Design review of a nanobody against a Brevibacterium death-on-curing toxin

The target was a type II toxin-antitoxin system death-on-curing family toxin from Brevibacterium.

Target sequence: MTIVYLGVEDVIRIHDSEERSGVRDRGILESAVEAPKGGFGGQEYYESLIEKAAALMRGLAQGHPFVDGNKRCAWLSAIVFLQLNDVSIVADQKIAAEFVEITVVKNRGSIAEIAGFLNRHQVLS

Starting nanobody, numbered sequentially along the chain: QVQLQESGGGLVQAGGSLRLSCAASGSIFSDPIMTWYRQAPGKQREWVATMISGGSTFYASSVEGRFTLSRDNAKNTVYLQMNSLKPEDTAVYYCNLPEGFSLYWGQGTQVTVSS

Backbone model:
Amino acid sequence: MTIVYLGVEDVIRIHDSEERSGVRDRGILESAVEAPKGGFGGQEYYESLIEKAAALMRGLAQGHPFVDGNKRCAWLSAIVFLQLNDVSIVADQKIAAEFVEITVVKNRGSIAEIAGFLNRHQVLS
Amino acid sequence: QVQLQESGGGLVQAGGSLRLSCAASGSIFSDPIMTWYRQAPGKQREWVATMISGGSTFYASSVEGRFTLSRDNAKNTVYLQMNSLKPEDTAVYYCNLPEGFSLYWGQGTQVTVSS
């Protein structure tokens, strides 16, 4: 099964659907968008879709590539990435917002912590 | 608050065509991301296609080449043109709009493809 990835322009347009404040640092944005494919020696660092989504979320939320709206963009980009690959995440919006704001950003959440949250909220519809 | 309304479903013969519409209204700031899902009786809901406005379109392998997304920005409406329809395309088709930390769903429109 071929994994469908978001490009830099896709993430910018996801951000712009929420906040039109512009890109603050394009290099950080590019690194965050490419993080799900990251690897060394021909091996990918993140093997599961959930881990790949967590890498994307962390890069966008912690890297702060946009002037504003990075937390919403991080969440949406991860959710859209998973949707394109037939993985559905459902979380109460207050719980999701607190998770991104506190665990991911304020407390510098790890990929393992983010993946754990996404996995616990994965649903089969 | 966002509201989604699907339309354009119906009964069609195999090989025929339908165009579904998903109109979005409410508190929409800019061109939203809009996604189509479908659910056949007794099966799980499956992703069909996604349009990121002004950007890429994405299609499930089962529909690629047969289904085409398009958008009318003036109406905040995304269309799913479904060609070469098969009986296995029979399902309720839902549009979905991810916004902020929420997912908004329409109520669905029935597509029935008879042989």

All structures and binding effects described here were predicted by a model, not measured in a laboratory.

Round 1. The model said that tyrosine in place of Gly54, in the binder's CDR2, left binding about the same. Glycine's backbone had hydrogen-bonded to target Arg13, whereas tyrosine lay against target Arg13, Asp16 and Arg20 and hydrogen-bonded to Asp16. Binder Ser30 and Ser56 lost hydrogen bonds, perhaps offsetting the gains, and the starting design remained the running best.

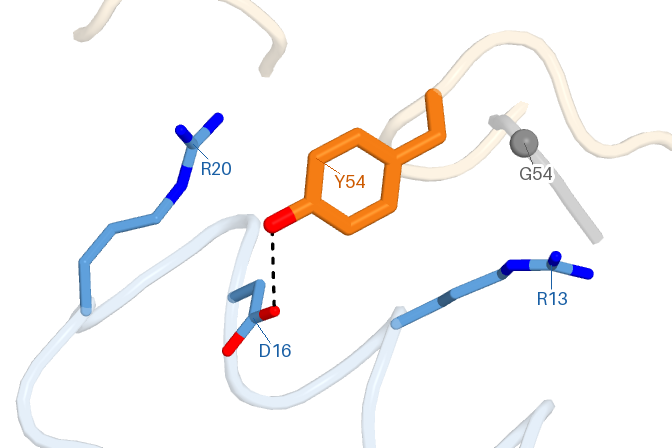
Tyrosine (orange) in place of Gly54 (gray), with target Arg13, Asp16 and Arg20 in blue. Dashes in these pictures mark polar contacts in a single prediction; the description keeps to bonds found in a majority of the models.

Round 2. Consider tyrosine in place of Phe58, also in CDR2. It made little difference to predicted binding and was not kept. The ring still met target Val4 and Leu84 and the residue added a hydrogen bond to target Asp10, but binder Ile52 and Ser30 each gave up contact.

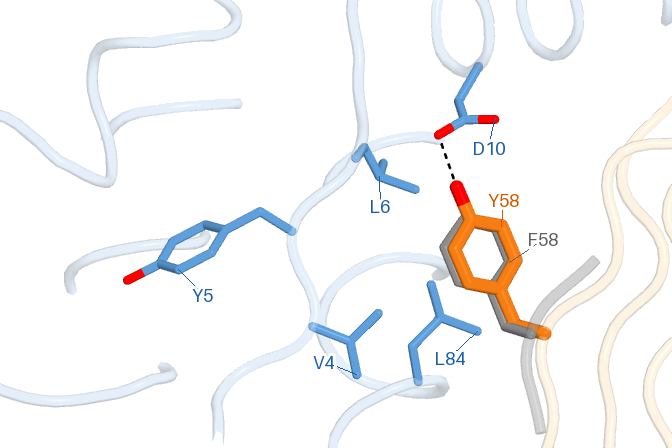
Tyrosine in place of Phe58, near target Val4, Asp10 and Leu84.

Round 3. Introduced together, tryptophan in place of Gly54 and lysine in place of Phe101 were a large setback for predicted binding. The model could not place the binder reliably. Phe101, in CDR3, had nestled among target Lys71, Arg72, Trp75, Gln93, Ala96, Ala97 and Val100. A positive charge probably suited that partly hydrophobic, partly basic pocket poorly, though neither mutation was tested alone.

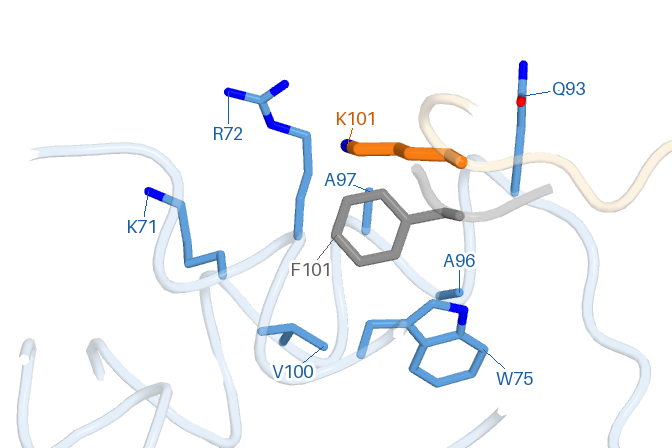
Lysine in place of Phe101, laid onto the earlier design's pose, with target Lys71, Arg72 and Trp75.

Round 4. The expected effect of leucine in place of Pro98, in CDR3, was stronger binding. Proline had rested on target Leu76, while leucine reached target Ile79, suggesting that a longer aliphatic side chain fitted this hydrophobic helix face better. Binder Thr35 gained a hydrogen bond to target Gln83, although binder Ser30 and Ser56 lost theirs. This variant became the running best.

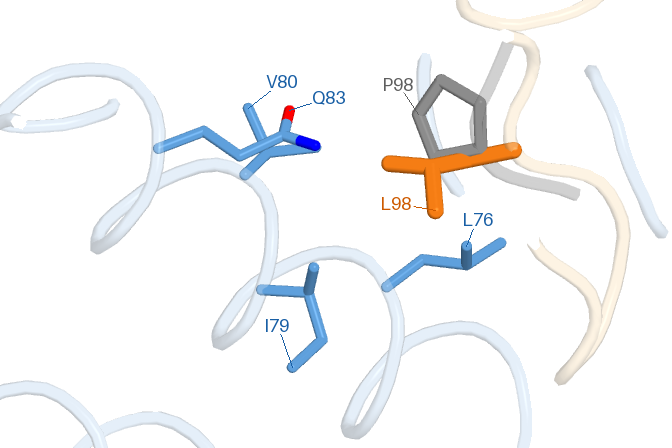
Leucine in place of Pro98, beside target Leu76, Ile79, Val80 and Gln83.

Round 5. The variant with aspartate in place of Thr35, in CDR1, was predicted to bind less tightly than the running best. Both residues hydrogen-bonded to target Gln83, so the contacts did not explain the loss. Partly burying a charge beside a neutral partner may have been costly.

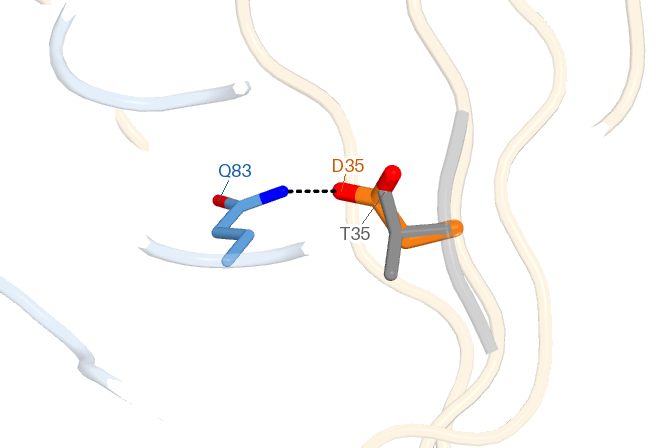
Aspartate in place of Thr35, with target Gln83.

Round 6. According to the model, aspartate in place of Gly54 and glutamate in place of Gly55 strengthened the interface. Neither glycine had offered much contact. Glu55 now formed a salt bridge with target Arg13, while Asp54 found no steady partner, and binder Ser56 switched its hydrogen bond from target Arg13 to Asp10. Charge complementarity was a plausible cause, but the mutations were not separated. Both joined Leu98 in the running best.

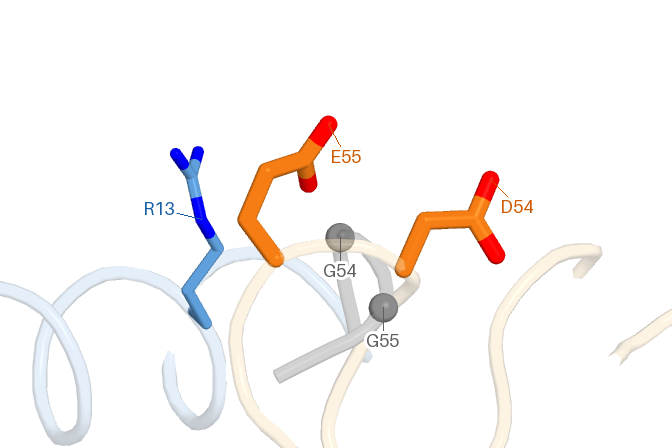
Aspartate and glutamate in place of Gly54 and Gly55, with target Arg13.

Round 7. Take glycine in place of Phe29, in CDR1. It left computed binding essentially unchanged and was not adopted. The ring had only grazed target Ser17, and glycine made no lasting contact, so there was apparently little to lose.

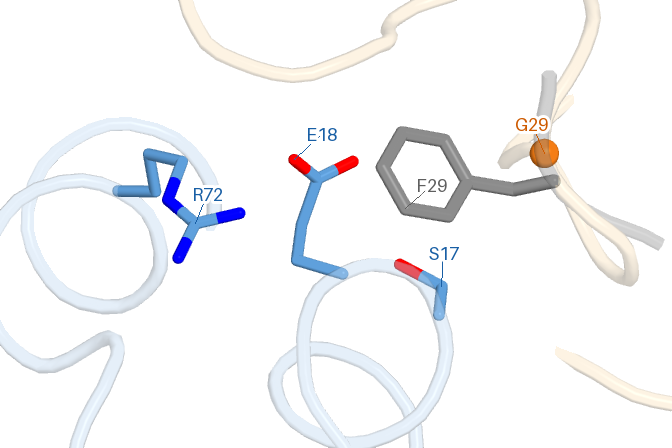
Glycine in place of Phe29, with target Ser17, Glu18 and Arg72.

Round 8. Brought into the binder, tryptophans in place of Ile33 and Leu98 were a severe setback for modelled binding. No dependable pose emerged. Ile33, in CDR1, had fitted against target Ile14 and Val80, and Leu98 against target Leu76 and Ile79. One or both rings were probably too bulky for the space beside these helices.

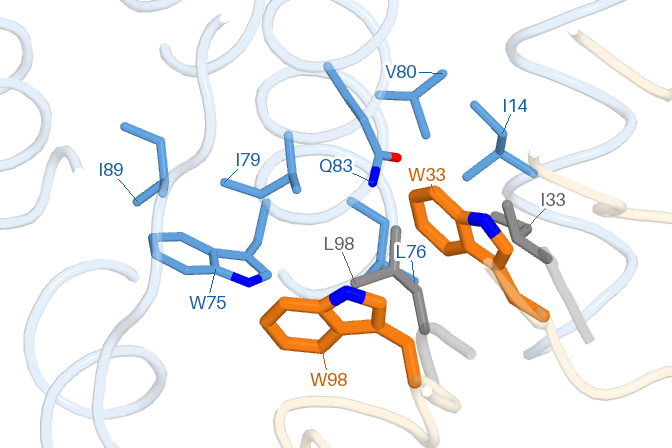
Tryptophans in place of Ile33 and Leu98, with target Ile14, Leu76, Ile79 and Val80.

Round 9. The predicted effect of tyrosine in place of Phe58, this time on the updated running best, was weaker binding. Phenylalanine had touched target Val4, Leu6, Asp10 and Leu84. Tyrosine again hydrogen-bonded to Asp10 but lost Leu6. The starting design had lacked that hydrophobic contact, which may explain why the same mutation was neutral in round 2.

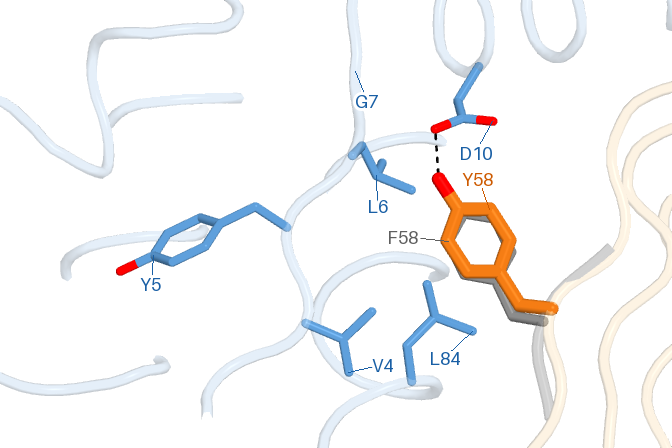
Tyrosine in place of Phe58, among target Val4, Leu6, Asp10 and Leu84.

Round 10. With proline in place of Phe101, the modelled complex held together far less tightly than the running best. Proline touched only target Gln93, abandoning Trp75 and the rest of the pocket. This single mutation pointed to Phe101 as an anchor, although proline's backbone constraint may have added to the damage.

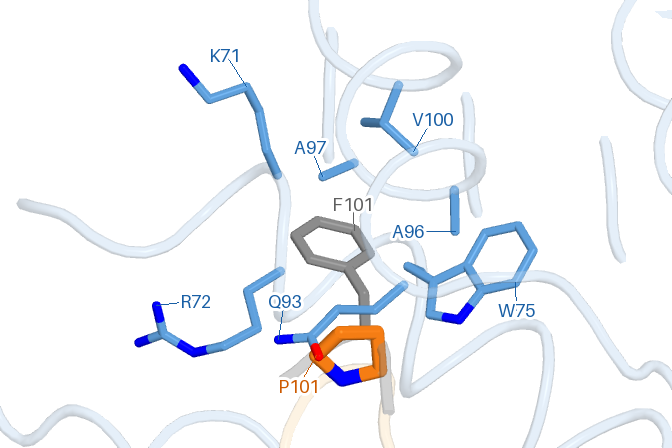
Proline in place of Phe101, with target Trp75, Gln93 and Val100.

Round 11. The model indicated that arginine in place of Asn96 and valine in place of Leu98, both in CDR3, greatly weakened the interface. Arginine hydrogen-bonded to target Gln83, which asparagine had only brushed, while valine kept target Leu76 but lost Ile79. Binder Trp47, Thr50 and Phe58 also shed contacts. Crowding by arginine, valine's shorter reach, or both could have outweighed the new bond.

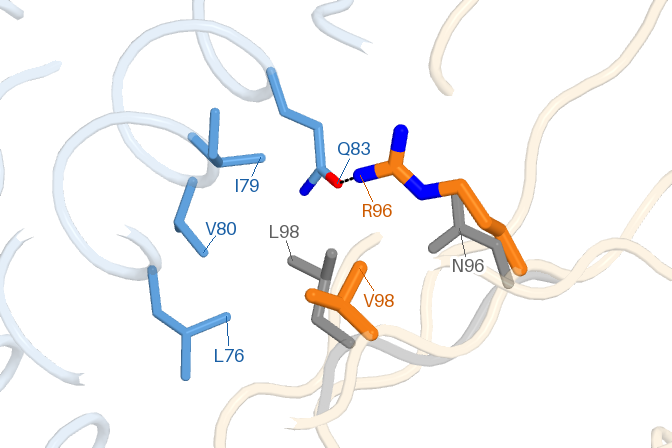
Arginine in place of Asn96 and valine in place of Leu98, with target Leu76, Ile79 and Gln83.

Round 12. Consider threonine in place of Ile52 together with tyrosine in place of Phe58. The pair badly hurt predicted binding. Ile52 had lain against target Arg13, Ile14 and Val80, whereas threonine made a backbone hydrogen bond with target Ser17. Tyr58 left target Val4 and Leu84 and hydrogen-bonded to Arg13. CDR2 seemed to have traded hydrophobic packing for less useful polar contacts. The drop exceeded that from tyrosine alone, implicating the threonine too.

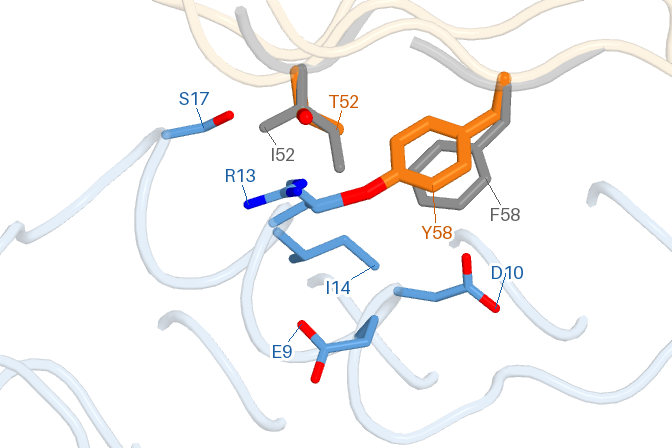
Threonine in place of Ile52 and tyrosine in place of Phe58, with the old binder laid onto the new pose near target Asp10, Arg13 and Ser17.

Round 13. Introduced as a pair, serine in place of Phe29 and isoleucine in place of Leu98 were a setback for expected binding. Serine made no stable contact, and isoleucine retained target Leu76 without Ile79. Since position 29 had tolerated glycine, the altered branching at 98 was the likelier cause, though it was not isolated.

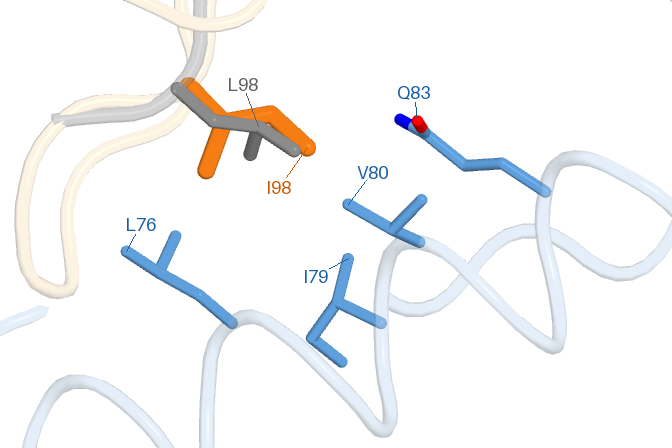
Isoleucine in place of Leu98, with target Leu76 and Ile79.

Round 14. The computed effect of alanine in place of Leu98 and isoleucine in place of Glu99 was weaker binding. Alanine lost target Ile79 and scarcely reached Leu76, while position 99 only skimmed target Glu18 before and after. Lost hydrophobic packing was a reasonable explanation, but either mutation could have contributed.

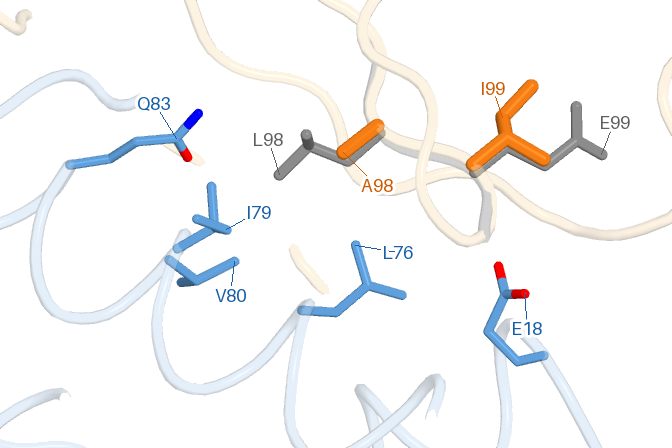
Alanine in place of Leu98 and isoleucine in place of Glu99, with target Glu18, Leu76 and Ile79.

Round 15. The variant with tyrosine in place of Ser53 and leucine in place of Phe101 was predicted to bind much less tightly than the running best. Ser53 had sat against target Arg13 and Phe101 in the target's Trp75 pocket, but the new pose was too uncertain to assign contacts. Added bulk in CDR2 or removal of the CDR3 ring may have been responsible.

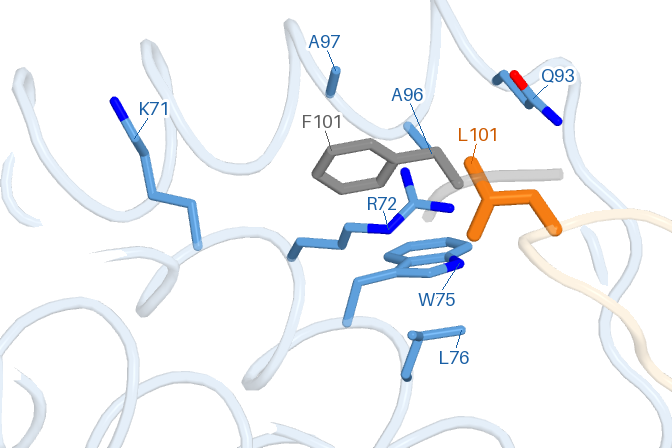
Leucine in place of Phe101, with target Arg72, Trp75 and Gln93.

Round 16. The model said that valine in place of Thr50 and tyrosine in place of Phe101 left the interface about as strong. Valine, in CDR2, touched target Leu84 as the similarly shaped threonine had. Tyrosine kept the pocket contacts except target Lys71, suggesting that a similar ring could serve there. The running best was retained.

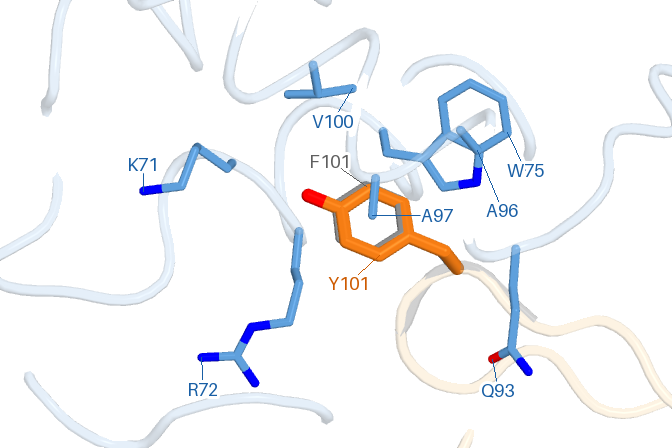
Tyrosine in place of Phe101, with target Lys71, Trp75 and Val100.

Round 17. Take tryptophan in place of Ser53 with methionine in place of Phe101. Together they sharply reduced predicted binding. The binder shifted, so that position 53 met target Ile14 instead of Arg13, and methionine touched target Asp92 instead of filling the pocket. Binder Tyr37 and Trp47 lost their packing against target Gln83. As in round 15, the added bulk and the missing ring could not be disentangled.

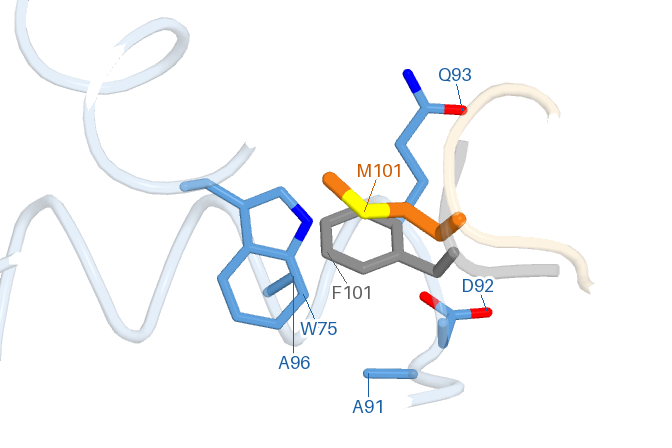
Methionine in place of Phe101, with the old binder laid onto the new pose near target Trp75, Asp92 and Gln93.

The best design overall came from round 6 and carried Asp54, Glu55 and Leu98. It was predicted to bind far better than the starting nanobody, with a confidently modelled interface.

Final sequence: QVQLQESGGGLVQAGGSLRLSCAASGSIFSDPIMTWYRQAPGKQREWVATMISDESTFYASSVEGRFTLSRDNAKNTVYLQMNSLKPEDTAVYYCNLLEGFSLYWGQGTQVTVSS

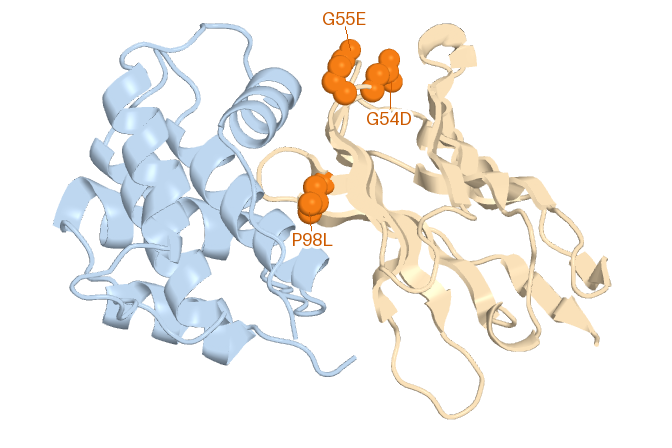
The final complex, with the target pale blue, the binder pale orange and the side chains that differ from the start as orange spheres.

The predictions favored an aromatic ring at binder position 101, phenylalanine or apparently tyrosine, in the target's Trp75 pocket, and leucine at 98 across target Leu76 and Ile79. Binder Ile33, Ile52 and Phe58 supplied further hydrophobic packing, and an acidic CDR2 tip was preferred beside target Arg13. Around target Gln83, the favored design used neutral hydrogen bonds from binder Thr35 and framework Tyr37, supported by packing from framework Trp47. Binder position 29 seemed to matter little.

The predictions argued against proline at 101, aspartate at 35 and, in the improved binder, tyrosine at 58. On the less certain evidence of paired mutations, they also disfavored other nonaromatic residues at 101, replacements for Leu98, large rings at 33 or 53, threonine at 52 and arginine at 96. Extra hydrogen bonds did not improve predicted binding when they came at the expense of hydrophobic fit.